# A minibinder against 2-phospho-L-lactate guanylyltransferase

The binder covered a patch of 2-phospho-L-lactate guanylyltransferase, from an Actinomycetota bacterium, made up of the target's N-terminus, an aspartate and a leucine in a loop, and the end of a helix with the loop that follows it.

Target sequence: MFVFVLPVKSLDTGKSRLQAAPRDRAELIRAMLLDTLDAVLECDLGPVVVVSPDSEVKDLAARNGARAMHHGGSLNEAVAAASEGPTAAILPDLPAVRADDIRAVLTGAPKGYVADWSGTGTTMLFGQTVVPHFGPDSARKHESAGYPRITGAARALTADVDTREDLERARGLGLGPRTAAWLDRMARTA

Starting binder, 64 residues: MIEIIRGKKVILVRMMVKDREDFEKKIRELFERLKDEVEKALYVKFFEDADGNLWVGILFEKKR

The predicted pose of the binder on its target:
């Protein structure tokens, strides 16, 4: 049985390059988290743990079928602390990802990482246990640490969202319902 | 070596195979073990681990 780990910083930080009001950014981060979480839960291959210092994030996780874990250190430390036995760490900002995308990766390799759209970051890291190096240049760091690069992963697994361009790319892949609803609201109020 | 992960609706199997004969034997055994549990295979992939061992991964849909 896998433990799926979603490391989440906060609902009120990040995504500044989306050029939206802070409340709208927080709503988008929440929408993407919940759409990603639903896909990971649907994998049906083990429990999901959301690791965050943010009390609202932990409440959202608990209300939506995941376990919540508090960790005051770095997100890499948080992922490592939750990594016991077979583990998959997945970024929470993959609003187009589907359960079958994740299942295919886990079925076809014993360990590895999925690079982001740019090829320099990491959206998913998995193995027996994981020693994470998320952050700048994480693809190279994970490869140097002995995690093979997963080739042929579905594009939705590479499509994490930080900018408006990223969101449009993910939209073209088919957004989850909460992120799609957010985008509809922004179009109506623009 | 055969790894089996059972969910509520799916079963993930990864098994090491030495050669064609071993693969055929393991597939037959797996079929007998799972025939009352599985509806169909959803995904099949062969892969090689870091030590050069050949594996097959199979994702099954469970019967309702």
């Amino acid at each position: 049985m896998f433990v799926f780990v979603l490391p989440v910083k906060s609902l009120d930080t990040g995504k500044s390059r989306l050029q939206a009001a802070p409340r709208d950014r927080a709503e988008l981060i929440r929408a993407m988290l919940l759409d990603t979480l639903d896909a990971v839960l649907e994998c049906d291959l083990g429990p999901v743990v959301v690791v965050s210092p943010d009390s609202e994030v932990k409440d959202l996780a608990a209300r939506n079928g995941a376990r919540a874990m508090h960790h005051g250190g770095s997100l890499n430390e948080a992922v490592a602390a939750a990594s016991e036995g077979p583990t998959a760490a997945i970024l929470p900002d993959l609003p187009a990802v589907r359960a079958d995308d994740i299942r295919a990766v886990l079925t076809g390799a014993p360990k590895g990482y999925v690079a982001d759209w740019s090829g320099t970051g990491t959206t998913m890291l998995f193995g027996q246990t994981v020693v994470p190096h998320f952050g700048p240049d994480s693809a190279r760091k994970h490869e140097s640490a002995g995690y093979p690069r997963i080739t042929g992963a579905a594009r939705a697994l590479t499509a994490d969202v930080d900018t408006r361009e990223d969101l449009e790319r993910a939209r073209g892949l088919g957004l989850g319902p909460r992120t799609a609803a957010w985008l509809d609201r922004m179009a109506r109020t623009a | 070596m055969i790894e089996i992960i059972r969910g509520k609706k799916v079963i993930l199997v990864r098994m090491m195979v030495k050669d064609r004969e071993d693969f055929e034997k393991k597939i037959r055994e797996l079929f007998e073990r799972l025939k009352d549990e599985v509806e169909k295979a959803l995904y099949v992939k062969f892969f090689e681990d870091a030590d050069g061992n050949l594996w097959v991964g199979i994702l099954f849909e469970k019967k309702r």

At the start, the backbone of binder residues K8, K9 and V10 hydrogen-bonded to target D44. Side chains from four binder strands faced target F2, L45 and the stretch from R103 to P110.

Each trial made one or two substitutions in the reference, meaning the best design up to that point, and was compared with it. All structures and binding effects here are computed estimates that only experiments could confirm.

## Around target D44 and L45

Trial 1 tried I5T/V10F, and predicted binding dropped sharply. Binder I5 had rested against target F2, whereas the threonine met M1 and L45. At binder position 10, phenylalanine kept the backbone hydrogen bond to target D44 but lost valine's contact with L45. Poorer nonpolar packing may explain the drop, though the two substitutions were not tested separately.

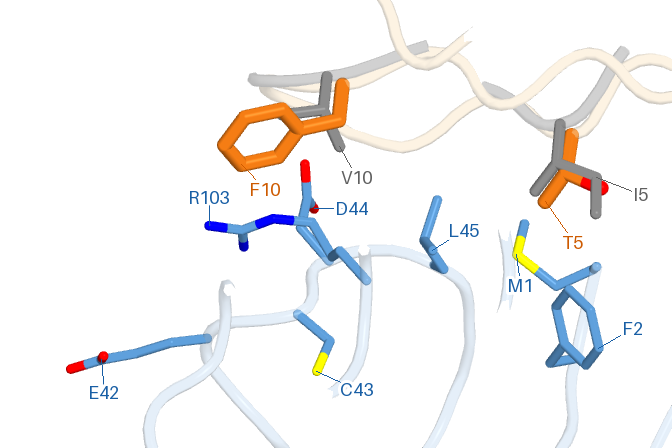
I5T/V10F beside target M1, F2, D44, L45 and R103, with old side chains in gray, new ones in orange and target residues in blue. The close-ups each come from a single predicted structure, whose polar contacts are dashed; some don't hold up in repeat predictions, and the text doesn't count them.

With K8H/L12M in trial 2, modelled binding held about steady, and the starting design remained the reference. Histidine kept the backbone hydrogen bond to target D44 and also leaned against that residue. Methionine retained leucine's contacts with target L45, L106 and T107 and reached F2 as well. The added contacts brought no evident benefit.

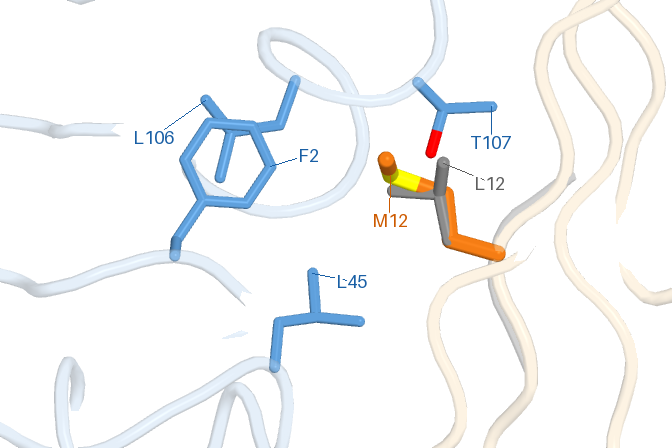
L12M among target F2, L45, L106 and T107.

The binder bearing K8E in trial 3 was predicted to engage the target about as tightly as the reference, and was not kept. Glutamate put a negative charge near target D44, but the hydrogen bond to that residue survived. Since the bond came from the binder's backbone, the side chain probably mattered little.

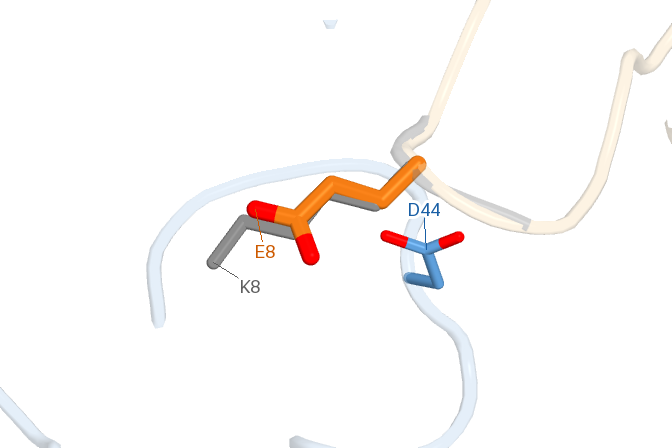
K8E next to target D44.

Once G7M was introduced in trial 4, the computed interaction weakened greatly. Binder G7 had only grazed target D44, and the variant could not be placed reliably on the target, so there were no new contacts to compare. Glycine allows backbone angles that other residues disfavor, and it may have shaped the loop that held target D44.

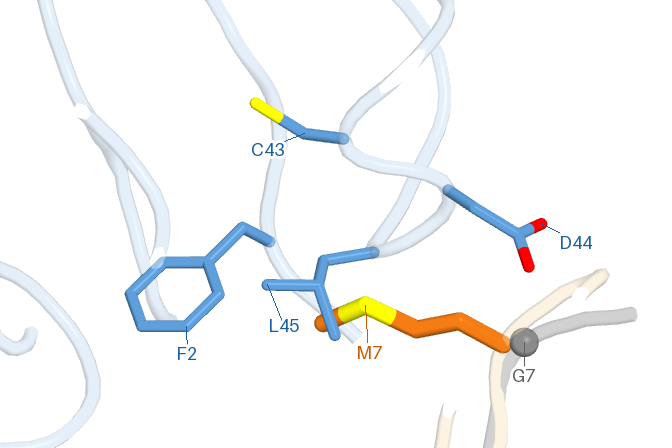
G7M, with the variant laid onto the reference pose, near target F2, C43, D44 and L45.

## Along target R103 to P110

In trial 5, swapping in F47Q left a weaker predicted binder. The phenylalanine on binder strand 3 had lain across target G108, A109 and P110, while glutamine only brushed G108. Binder R14 and W55 picked up contacts with target P110, apparently without making up the loss. A flat nonpolar ring seemed to suit these small residues better than a polar amide.

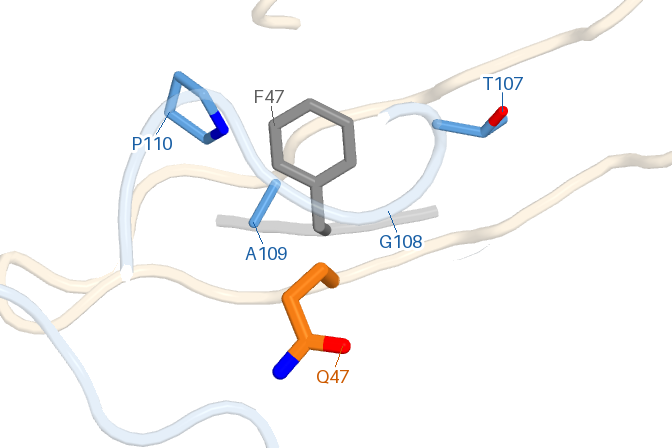
F47Q opposite target T107, G108, A109 and P110.

In trial 6, E3K/R14Y produced tighter predicted binding than the reference, and both substitutions were carried forward. On binder strand 2, R14 had hydrogen-bonded to the backbone of target L106 and A109. Tyrosine kept the bond to target L106 and also packed against that residue. Binder K3 made slight contact with target Q128, where E3 had had no lasting partner. Binder K45 also gained a hydrogen bond to the backbone of target A104 and a contact with T107. The contacts pointed toward the tyrosine, but the gain could be credited only to the pair.

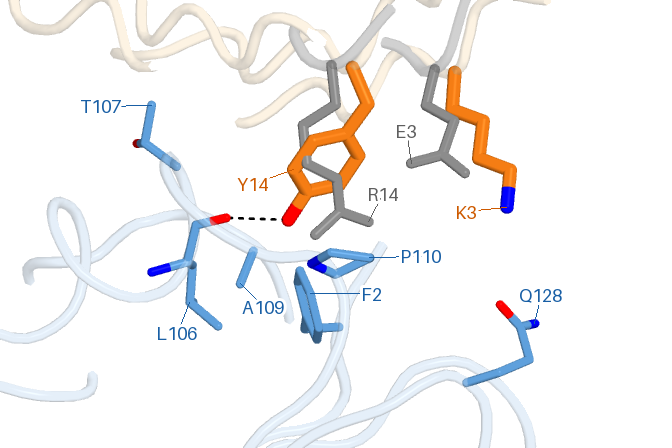
E3K/R14Y with target F2, L106, T107, A109, P110 and Q128.

Trial 7 tried L59N, and binding fell steeply in the model. Leucine on binder strand 4 had nestled against target R103. Asparagine only skimmed target R103 and T107, and binder Y43 lost its contact with target T107. Arginine has a nonpolar stem beneath its charged tip, which leucine probably covered better than a small polar side chain could.

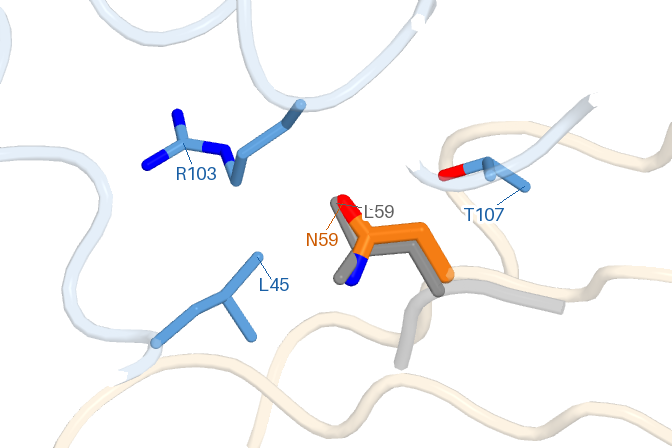
L59N near target L45, R103 and T107.

With Y14A/K45R in trial 8, predicted binding weakened greatly. Alanine lost both the hydrogen bond and the packing that tyrosine had made with target L106. Binder K45 had touched target A104, T107 and G108 and bonded to the A104 backbone, but arginine retained only the G108 contact. Either set of losses could have contributed.

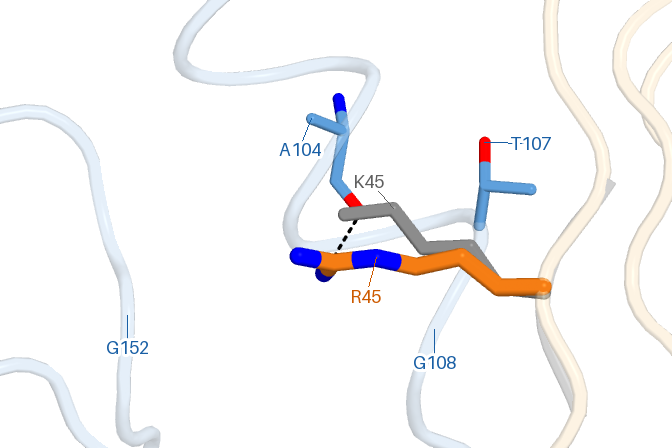
K45R facing target A104, T107 and G108.

The binder bearing Y14E in trial 9 was predicted to engage the target far less tightly than the reference. Glutamate made only glancing contact with target L106 and A109, and binder K45 lost touch with target T107. This single substitution showed that binder position 14 mattered in its own right. Tyrosine and arginine can each donate a hydrogen bond to a backbone carbonyl, whereas charged glutamate and the alanine side chain cannot, which may account for part of the difference.

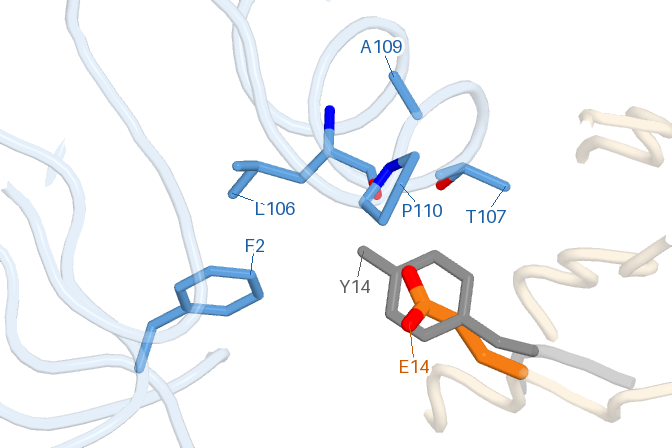
Y14E near target L106, T107, A109 and P110.

Once Y43I was introduced in trial 10, the modelled interaction strengthened, and this variant became the reference. Tyrosine on binder strand 3 had contacted target A104 and T107. Isoleucine kept both and added R103, although binder K45 gave up its contact with target T107. The compact, branched side chain plausibly fitted this face of the helix more closely than the ring.

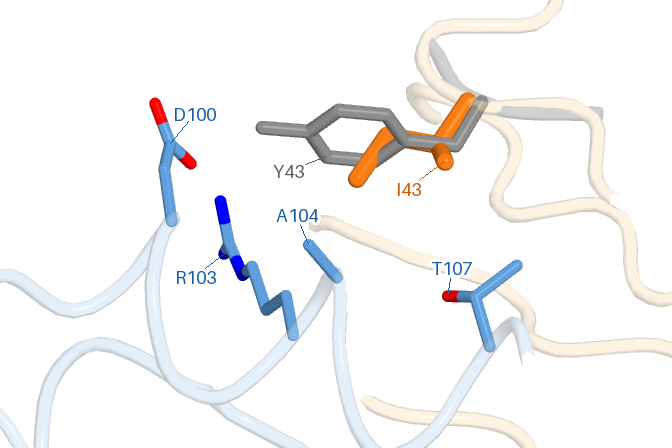
Y43I against target D100, R103, A104 and T107.

## The target's N-terminus, its P110 loop and the binder scaffold

In trial 11, swapping in I5K/F47Q left a much weaker predicted binder. Binder I5 had covered target M1 and F2, while lysine reached only F2. Glutamine again gave up phenylalanine's close fit over target G108 to P110. F47Q alone had cost less in trial 5, suggesting that the lysine added a penalty, although the reference had changed in between.

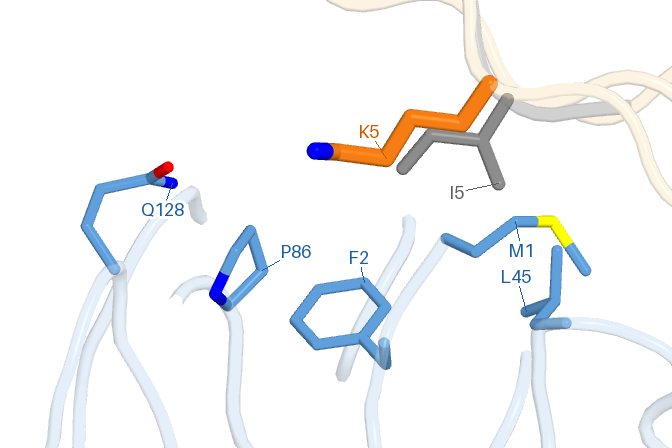
I5K near target M1, F2, L45 and Q128.

In trial 12, I2E produced computed binding roughly equivalent to that of the reference, and was not retained. Neither isoleucine nor glutamate at this position on binder strand 1 made lasting contact with the target, which probably explains why the new charge had so little effect.

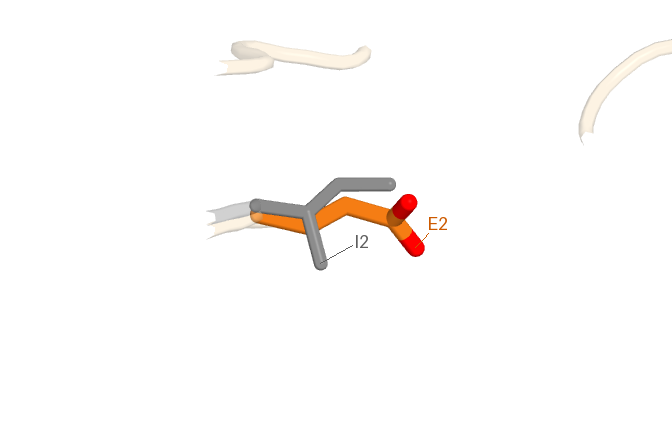
I2E on the binder, with no target residue close enough to draw.

Trial 13 tried I27L, and modelled binding stayed about level, leaving the reference in place. The substitution exchanged one nonpolar side chain for another of the same size in the binder's helix, and neither engaged the target.

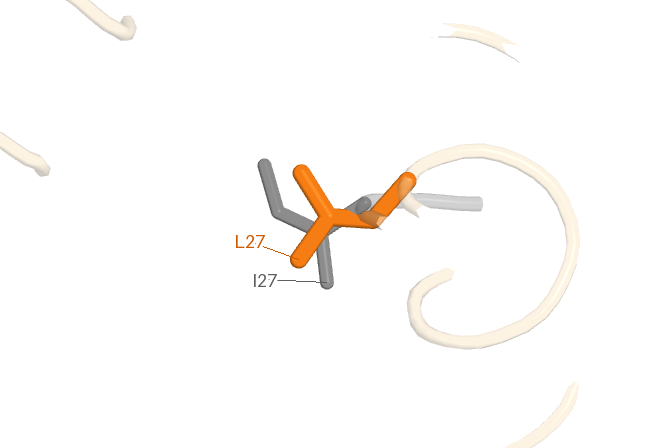
I27L on the binder, with no target residue within drawing range.

## Target D44 and R103, and the binder's loops and helix

With V10A/L59Y in trial 14, predicted binding weakened. Tyrosine hydrogen-bonded to target R103 and the backbone of C43, and lay against L45 and R103. Alanine, however, lost valine's backbone bond to target D44 and most of its contact with D44 and L45. The adjoining binder loop also changed its hold, as K9 lost its bond to target D44 and K8 bonded to that residue's backbone instead. Binder Y14 no longer packed against target L106. The new hydrogen bonds, including one from binder K3 to target Q128, apparently did not offset these losses.

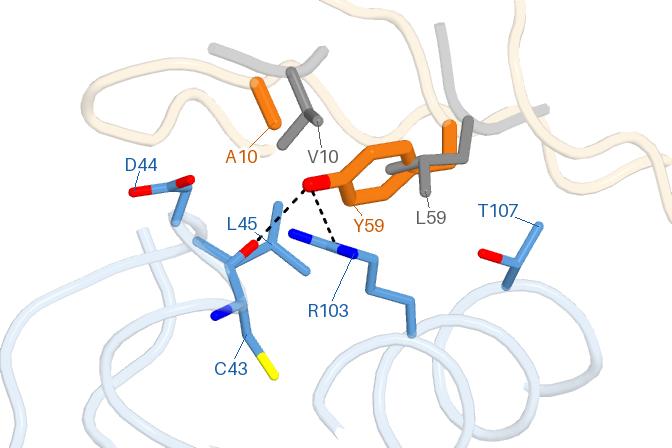
V10A/L59Y with target C43, D44, L45, R103 and T107.

The binder bearing A50P/R64Q in trial 15 was expected to engage the target about as tightly as the reference, and was set aside. Both positions lay in binder loops and had no persistent target partner before or after. Binder L12 lost its contact with target L106 at no apparent cost.

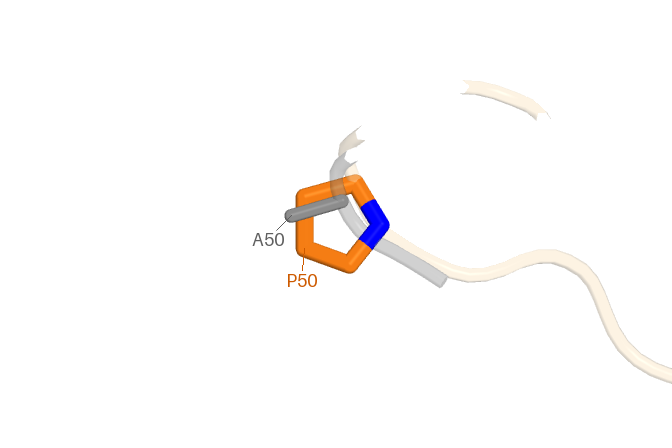
A50P on the binder, with no target residue near enough to show.

Once K25R was introduced in trial 16, the computed interaction persisted essentially unaltered, and the reference stood. The substitution preserved a positive charge on the binder's helix, at a position where neither side chain settled against the target.

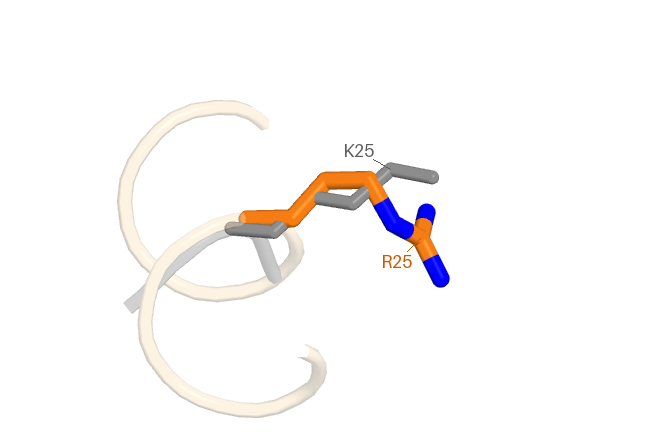
K25R on the binder, with no target residue close enough to appear.

In trial 17, swapping in V10I/K45I left a weaker predicted binder. Binder I10 touched target D44, L45 and R103 but lacked valine's backbone hydrogen bond to D44. Binder I45 met target T107 and G108 but could not make lysine's bond to the A104 backbone, and binder I43 lost contact with target R103. Trading hydrogen bonds for nonpolar contact seemed unfavorable here, though neither substitution was tested alone.

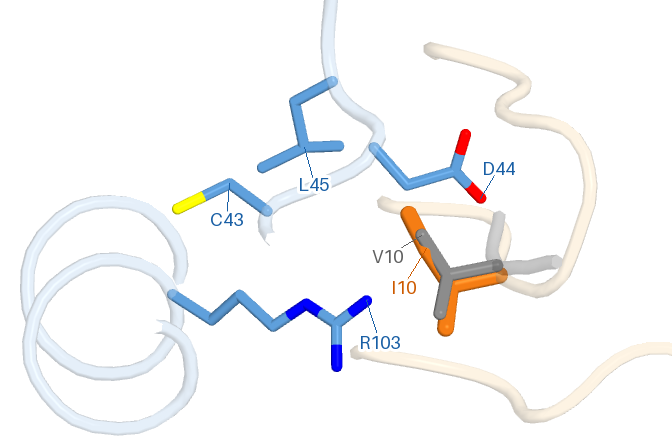
V10I beside target C43, D44, L45 and R103.

## The interface as a whole

The best design came from trial 10 and carried E3K/R14Y/Y43I. It was predicted to bind far better than the starting design, and its interface was modelled with confidence.

Final binder sequence: MIKIIRGKKVILVYMMVKDREDFEKKIRELFERLKDEVEKALIVKFFEDADGNLWVGILFEKKR

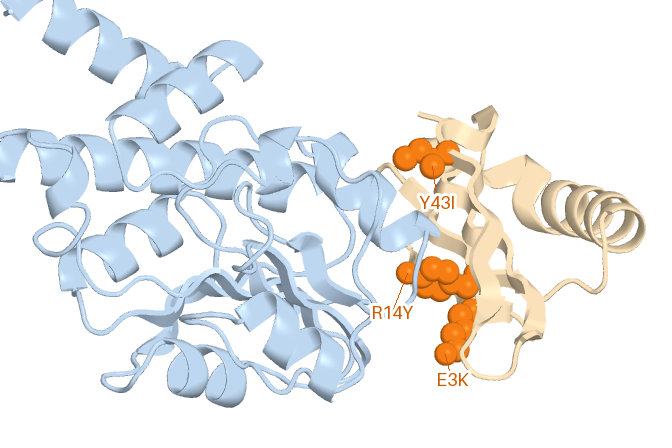
The final complex, with the target in pale blue, the binder in pale orange and the side chains changed by E3K/R14Y/Y43I as orange spheres.

Along target R103 to P110, the predictions favored nonpolar packing combined with hydrogen bonds to the target's backbone. On the binder, this meant tyrosine at 14 to bond with and cover target L106, isoleucine at 43 against the helix, phenylalanine at 47 across target G108 to P110, and leucine at 59 beside target R103. Lysine at binder position 45 supplied a bond to target A104, though it was only ever replaced alongside another residue.

Around target D44 and the N-terminus, they favored keeping binder G7 and the backbone hydrogen bonds from binder positions 8 to 10. Paired substitutions also supported, less directly, valine at 10 and isoleucine at 5. The side chain at binder position 8 could vary, position 12 accepted methionine, and substitutions away from the interface made little difference.

The predictions argued against polar amides at binder positions 47 and 59, an acid at 14 and a bulky residue at 7, and against gaining new contacts at the expense of the backbone's hold on target D44.